The target was a VRR-NUC domain-containing protein from Arthrobacter agilis.

Target sequence: MTRFPVLTAAEHRLKMCNAWSEQQLQDKVVQLAEELGWMTFHVYDSRRSNPGWPDLVLVHPVCRRLIIWELKSKNGRATPAQLTWLTALRNLGLNVGIKKPEDWASESIQRELAARADSTIEGTPSA

Starting minibinder: GEKEELKKAVIATLKAALDYLEDNNKNNHHHHHHHFFHFHSGDGKTIAAMRAAIKLAEEIFKE

Predicted structure:
Amino acid sequence: MTRFPVLTAAEHRLKMCNAWSEQQLQDKVVQLAEELGWMTFHVYDSRRSNPGWPDLVLVHPVCRRLIIWELKSKNGRATPAQLTWLTALRNLGLNVGIKKPEDWASESIQRELAARADSTIEGTPSA
Amino acid sequence: GEKEELKKAVIATLKAALDYLEDNNKNNHHHHHHHFFHFHSGDGKTIAAMRAAIKLAEEIFKE
């Protein structure tokens, strides 16, 4: 208790990432995605036609992958409308989800973006 | 059925976003895309991404 905190590298990353705003998380995700060959865009029309639609769409034309994520800060919450949309989209077979700074700190986001396929059907742990 | 209507809503949502972007481009304003609306520099890359997303969603839905 009177010593320097004993944080692993992973625990330090989590603490640093949890301070990020939603925009800071988004900037990290988009930067890496572009480096890995993804194209990205933001759907901004939830108020008028599709309340709760996830904001970030990622397309990898070479790997033929489509990902649709809702990004949140550490304390951000998915609304009921967002959860309904995410559930429906997943049931259609789309790769969708909510991503938070902890998913960056754990490297889960990075592994998903680097993978050649969407699922872990091959037993590959998102790396 | 309900599943087919949801698929149509997904495609319509993506197409509406594409139409919105294309309308802004055609207006020939000195319009710069805000960081929140476009994560890439350049309108052409964003349009290509949206078209690719629509095509991939349609392919997934054929299964």

All structures and binding outcomes described here were predicted computationally, not measured.

## Step 1: Ala53Ile

Binder Ala53, in helix 2, rested against Phe41 on a target strand. The predicted outcome of Ala53Ile was a large loss of binding. No reliable complex emerged, suggesting that this site lacked room for a branched side chain.

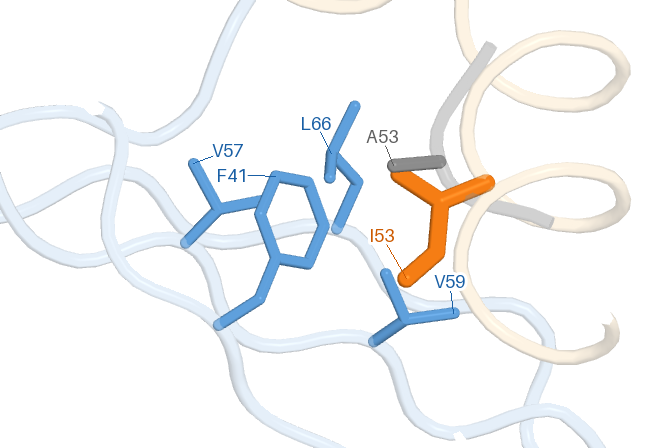
Ala53Ile overlaid on the parent's pose near target Phe41, Val57, Val59 and Leu66, with the old side chain gray, the new one orange and target residues blue. In every panel, a dashed line is a polar contact in that particular model; the discussion ignores those that don't recur across predictions.

## Step 2: Thr13Val

Binder Thr13, in helix 1, hydrogen-bonded to target Asn50 and packed against both it and Trp53. The modeled complex suggested that Thr13Val tightened binding, and this became the parent. Valine gave up the hydrogen bond, kept the packing and reached target Trp85. Replacing a hydroxyl with a methyl probably suited these aromatic surroundings while preserving the residue's size.

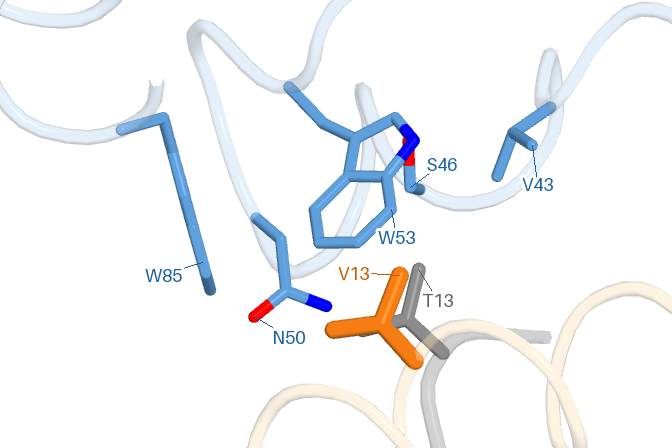
Thr13Val beside target Asn50, Trp53 and Trp85.

## Step 3: Leu6Val, Val10Asp, Met50Leu

Binder Leu6 touched target Ala88 and Leu92, Val10 touched Trp53 and Leu89, and Met50 lay against Phe41. With these three changes, predicted affinity worsened sharply. The binder had no dependable pose. Burying aspartate among nonpolar side chains was a plausible cause, though it was not tested alone.

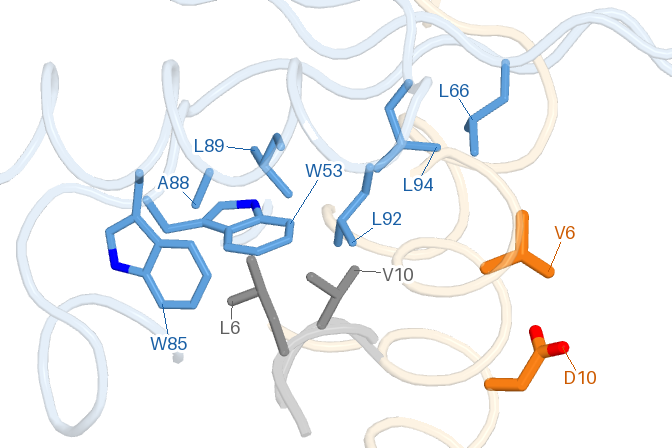
Val10Asp and Leu6Val overlaid on the parent's pose near target Trp53, Ala88, Leu89 and Leu92.

## Step 4: Tyr20Met, Phe36Tyr, Leu56Arg

Binder Tyr20 and Phe36 made no lasting target contact, while Leu56 packed against target Arg64 and Leu66. Following these changes, the model showed severely impaired binding. No arrangement could be trusted. Arginine may have been unwelcome beside Arg64's positive charge, but the other changes could also have disturbed the binder's fold.

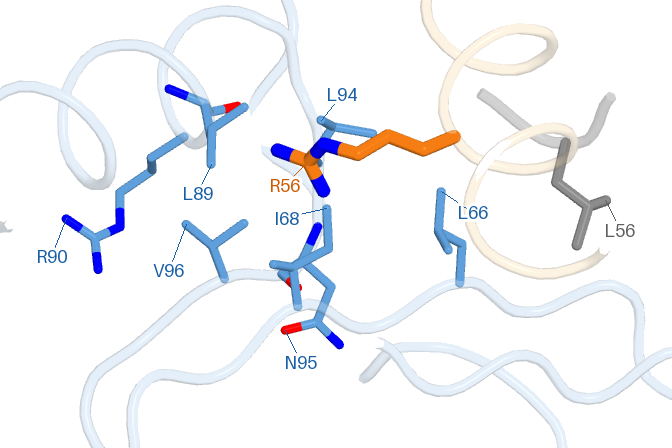
Leu56Arg overlaid on the parent's pose, with target Leu66, Ile68, Leu89 and Leu94.

## Step 5: Ala9Arg

Binder Ala9, in helix 1, had no regular contact with the target. With Ala9Arg, the binder's predicted hold tightened, and the change was carried forward. Arginine hydrogen-bonded to target Asn50 and lay against Trp85. Its length apparently let it reach a polar partner while covering an aromatic surface.

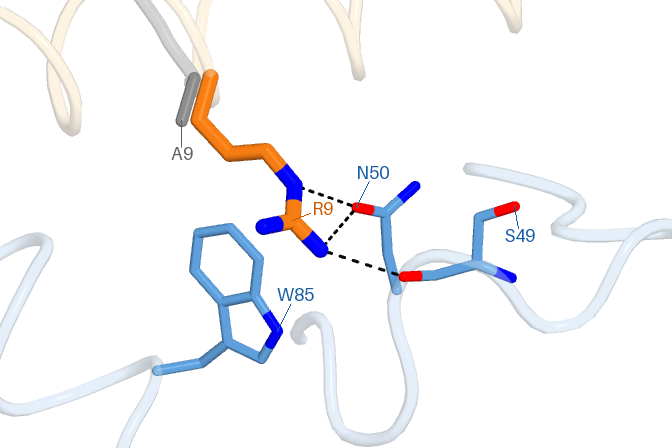
Ala9Arg with target Ser49, Asn50 and Trp85.

## Step 6: Lys3Gln, Met50Trp, Ile60Met

Binder Lys3, Met50 and Ile60 touched target Leu92, Phe41 and Leu94, respectively. The variant carrying all three changes was predicted to be a much weaker binder than the parent. It found no convincing pose. Tryptophan might have crowded Phe41, although the individual effects could not be separated.

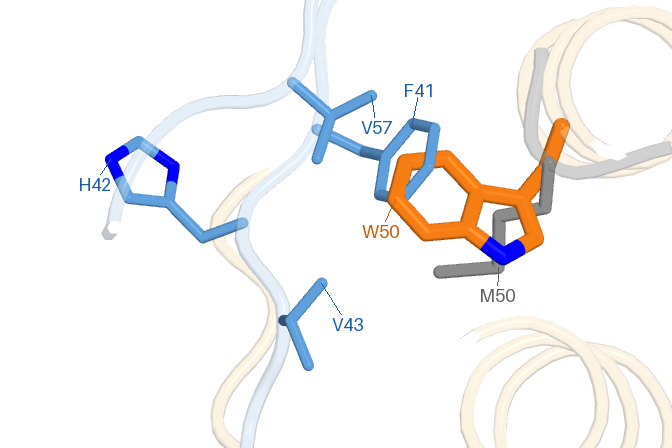
Met50Trp overlaid on the parent's pose near target Phe41, His42, Val43 and Val57.

## Step 7: Ser41His, Thr46Met, Ala57Phe

Binder Ser41, in the loop, had no steady target partner; in helix 2, Thr46 grazed target Phe41 and Ala57 grazed Leu66. The computed outcome of these changes was a large loss. His41 remained uninvolved, Met46 packed against target Phe41, and Phe57 reached Leu66, Ile68 and Leu94. However, binder Val10 lost target Leu89 and binder Ala49 lost Phe41. The added bulk may have shifted the helices off their established contacts.

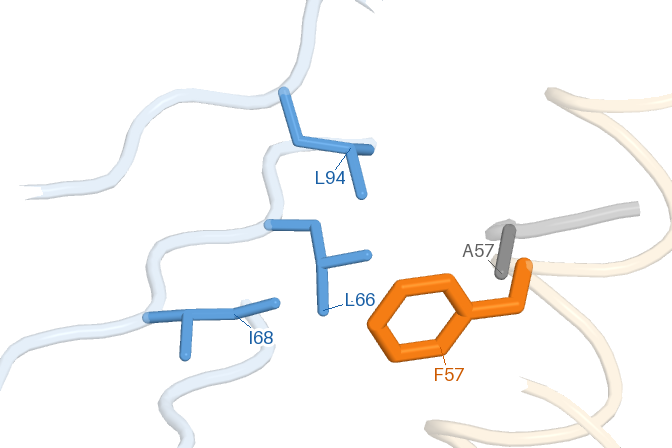
Ala57Phe against target Leu66, Ile68 and Leu94.

## Step 8: Met50Glu, Ala57Val, Phe61Leu

Binder Met50 contacted target Phe41, Ala57 brushed Leu66, and Phe61 covered Leu92 and Leu94. Modeling suggested that these changes together loosened binding greatly. Val57 packed against target Leu66 and binder Leu56 gained Arg65, but Leu61 no longer reached Leu94, and Glu50 put a charge against Phe41. Either drawback could have outweighed the gains.

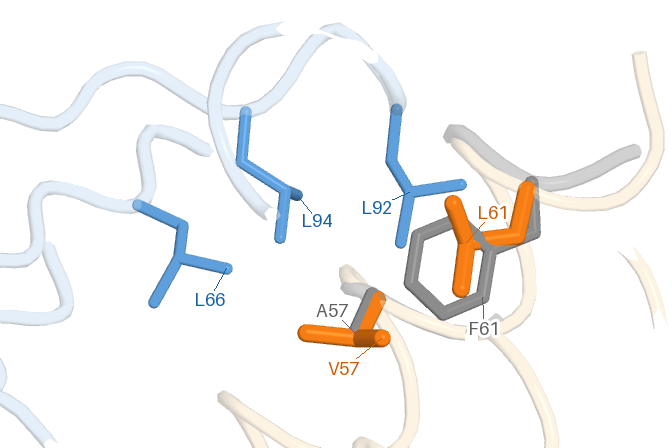
Phe61Leu and Ala57Val near target Leu66, Leu92 and Leu94.

## Step 9: Leu6Met, Asn24Lys, Leu56Val

Binder Leu6 lay against target Ala88 and Leu92, Asn24 had no stable target contact, and Leu56 touched Arg64 and Leu66. Predicted affinity improved with these changes, and all three entered the parent. Met6 kept the same partners, Lys24 gained none, and Val56 added target Val59 and Arg65. Binder Ala52 and Ala53 also reached Val59, while Lys3 hydrogen-bonded to the backbone of target Asn91. The shorter valine may have let helix 2 settle closer, though its contribution was not isolated.

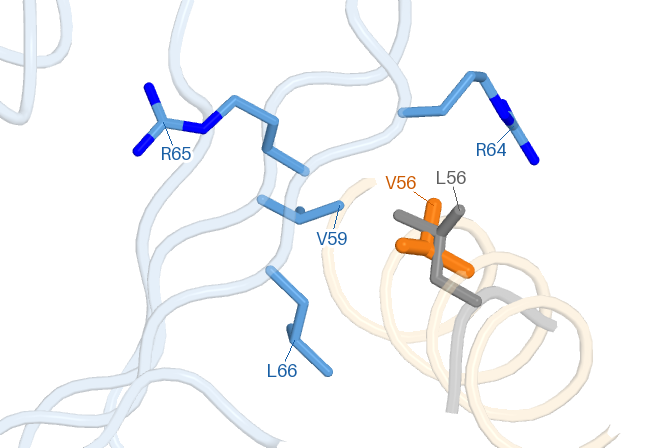
Leu56Val among target Val59, Arg64, Arg65 and Leu66.

## Step 10: Ala17Ser, Thr46Ser, Ala53Gly

Binder Ala17 skimmed target Val43 and Asp45, Thr46 skimmed Phe41, and Ala53 packed against Phe41 and Val59. Following these changes, modeled binding was essentially unchanged, so the parent was retained. Ser17 packed against target Val43 and Tyr44 and hydrogen-bonded to the latter's backbone, while binder Lys45 formed a salt bridge with target Glu34. Ser46 and Gly53 made only glancing contacts. The polar gains may have offset the lost packing.

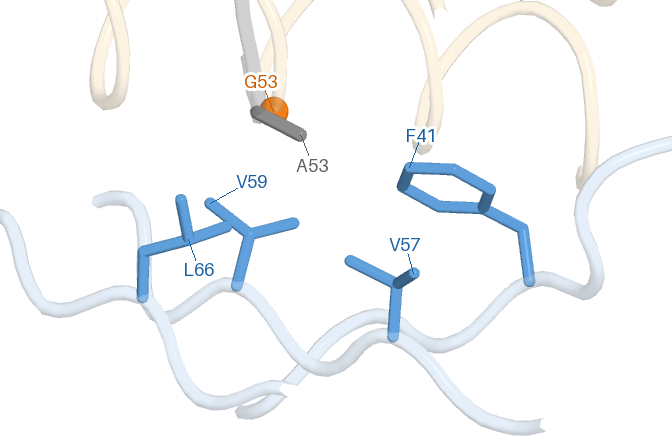
Ala53Gly near target Phe41, Val57, Val59 and Leu66.

## Step 11: Ala16Leu, Ala53Arg, Phe61Met

Binder Ala16 brushed target Asp45, Ala53 met Phe41 and Val59, and Phe61 met Leu92 and Leu94. With these changes, the predicted hold loosened drastically. No credible complex formed. Arginine at binder position 53 was a likely contributor, since the smaller isoleucine had already been poorly tolerated there.

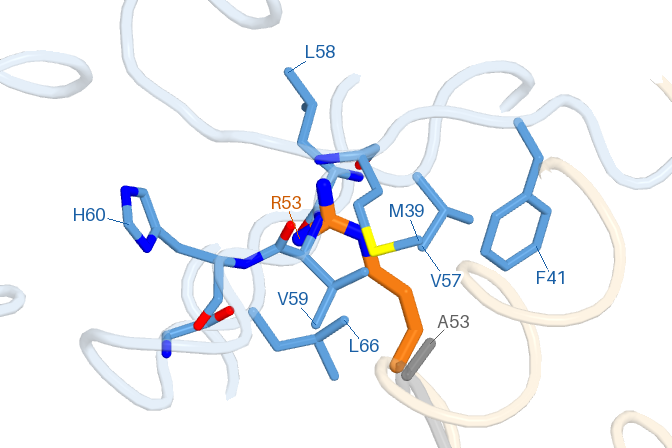
Ala53Arg overlaid on the parent's pose among target Met39, Phe41, Val59 and Leu66.

## Step 12: Ala49Phe, Ala53His, Ala57Thr

These binder alanines lined one face of helix 2: Ala49 touched target Met39 and Phe41, Ala53 touched Phe41 and Val59, and Ala57 grazed Leu66. The changed binder was computed to be far weaker than the parent. Its placement was uncertain, consistent with larger side chains keeping the helix away from the target's strands.

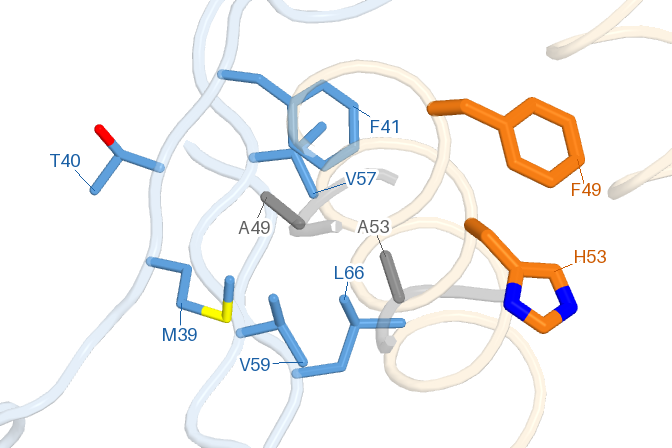
Ala53His and Ala49Phe overlaid on the parent's pose near target Met39, Phe41 and Val59.

## Step 13: Phe61Ile

Binder Phe61, near the end of helix 2, spanned target Leu92 and Leu94. The predicted result of Phe61Ile alone was a large loss. No reliable pose remained. Hydrophobicity was apparently insufficient without the ring's reach and shape, which also fitted the losses in variants carrying leucine or methionine here.

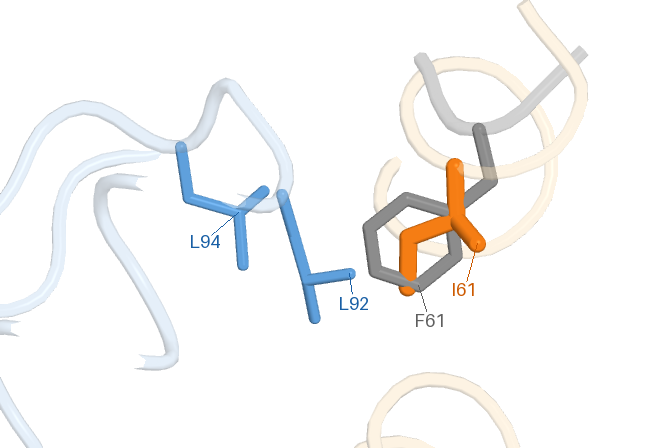
Phe61Ile with target Leu92 and Leu94.

## Step 14: Met6Leu, Arg9Glu, Val13Ile

In the parent, binder Met6 contacted target Ala88 and Leu92, Arg9 contacted Trp85, and Val13 contacted Asn50 and Trp53. The model suggested that these changes weakened binding greatly. Yet Leu6 and Glu9 kept the same partners, and Ile13 kept its own while also touching target Trp85. The contacts did not explain the loss, although a carboxylate may have suited the tryptophan ring less well than arginine.

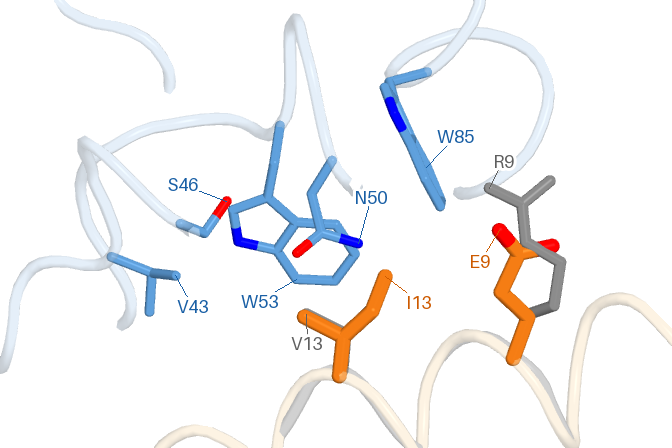
Val13Ile and Arg9Glu near target Asn50, Trp53 and Trp85.

## Step 15: Ala17Phe, Leu21Ser, Ala52Met

Binder Ala17 lightly touched target Val43 and Asp45, Leu21 had no persistent target contact, and Ala52 rested against Val59. Computed affinity improved with these changes, which were all carried forward. Phe17 packed against target Val43 and Trp53, and Met52 extended across Met39, Val59 and Pro61. Ser21 remained uninvolved, and binder Leu14 lost target Phe41. Both larger residues probably covered available nonpolar surface, but neither could be credited alone.

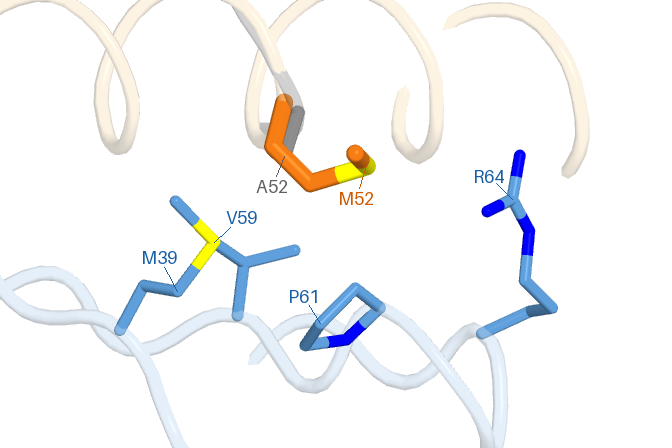
Ala52Met with target Met39, Val59, Pro61 and Arg64.

## Step 16: Lys3Arg, Ser41Lys, Met50Leu

Binder Lys3 hydrogen-bonded to target Asn91's backbone and touched Leu92, Ser41 had no steady partner, and Met50 touched Phe41. Following these changes, predicted binding stayed about the same, and they were not kept. Arg3 added a hydrogen bond to target Leu92's backbone, while Lys41 found no partner. Leu50 retained target Phe41, which gained contact with binder Phe17 and Thr46 but lost Ala53. The conservative interface swaps seemed tolerable, making Met50Leu an unlikely sole cause of the loss in step 3.

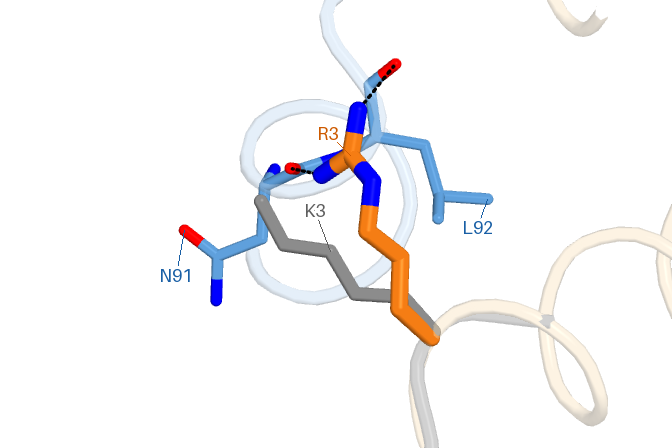
Lys3Arg beside target Asn91 and Leu92.

## Step 17: His29Gln

Binder His29, in helix 1, made no sustained contact with the target. With His29Gln, the modeled hold was about the same, and the parent stayed. Glutamine also lay outside the interface, which probably explained the lack of effect.

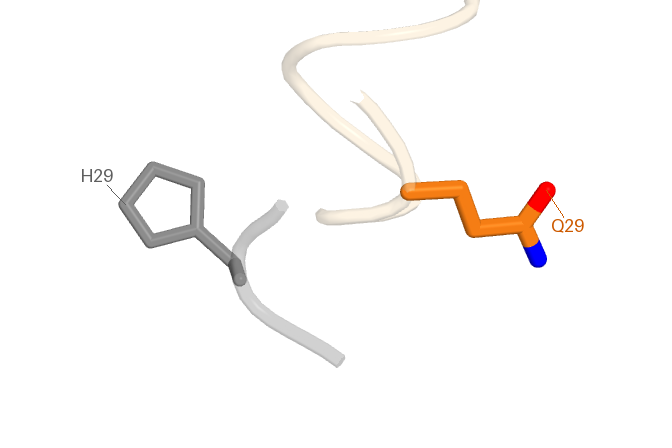
His29Gln, with the old binder overlaid on the new pose and no target residue near enough to draw.

## The final design

The best design came from step 15 and was predicted to bind far better than the start, with a confidently modeled interface. It carried Leu6Met, Ala9Arg, Thr13Val, Ala17Phe, Leu21Ser, Asn24Lys, Ala52Met and Leu56Val.

Final sequence: GEKEEMKKRVIAVLKAFLDYSEDKNKNNHHHHHHHFFHFHSGDGKTIAAMRMAIKVAEEIFKE

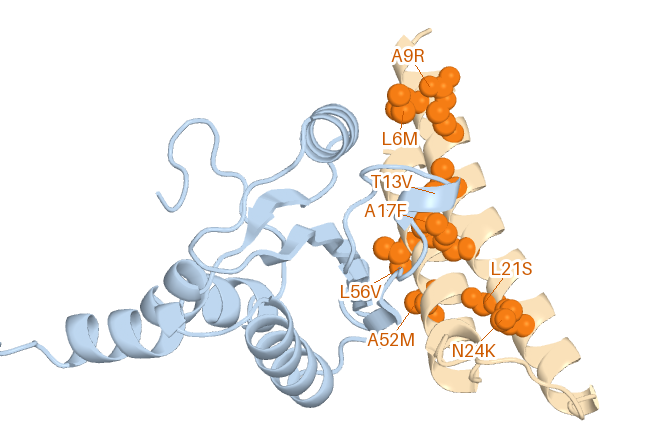
The final complex, with the target pale blue, the binder pale orange and side chains that differ from the start as orange spheres.

The predictions favored a mostly nonpolar interface with carefully matched side-chain sizes. On binder helix 1, Met6 and Val10 covered target Ala88, Leu89 and Leu92, while Val13, Leu14 and Phe17 gathered around Trp53. Arginine was favored over alanine at binder position 9, although its contacts did not persist in the final model.

On binder helix 2, the predictions favored small residues at 49, 53 and 57, methionine or leucine at 50, and Met52 and Val56 against target Val59. Binder Ile60 and the aromatic Phe61 covered target Leu94, with Phe61 also reaching Leu92. At the edges, binder Lys3 bonded to target Asn91's backbone and binder Glu59 paired with target Arg64, though binder Lys55 left a like charge nearby.

The clearest things to avoid, according to the predictions, were enlarging binder Ala53 and giving up the ring of Phe61. Larger residues at binder positions 49 and 57, acidic ones at 9, 10 and 50, and arginine at 56 also accompanied predicted losses, but only in combination with other changes.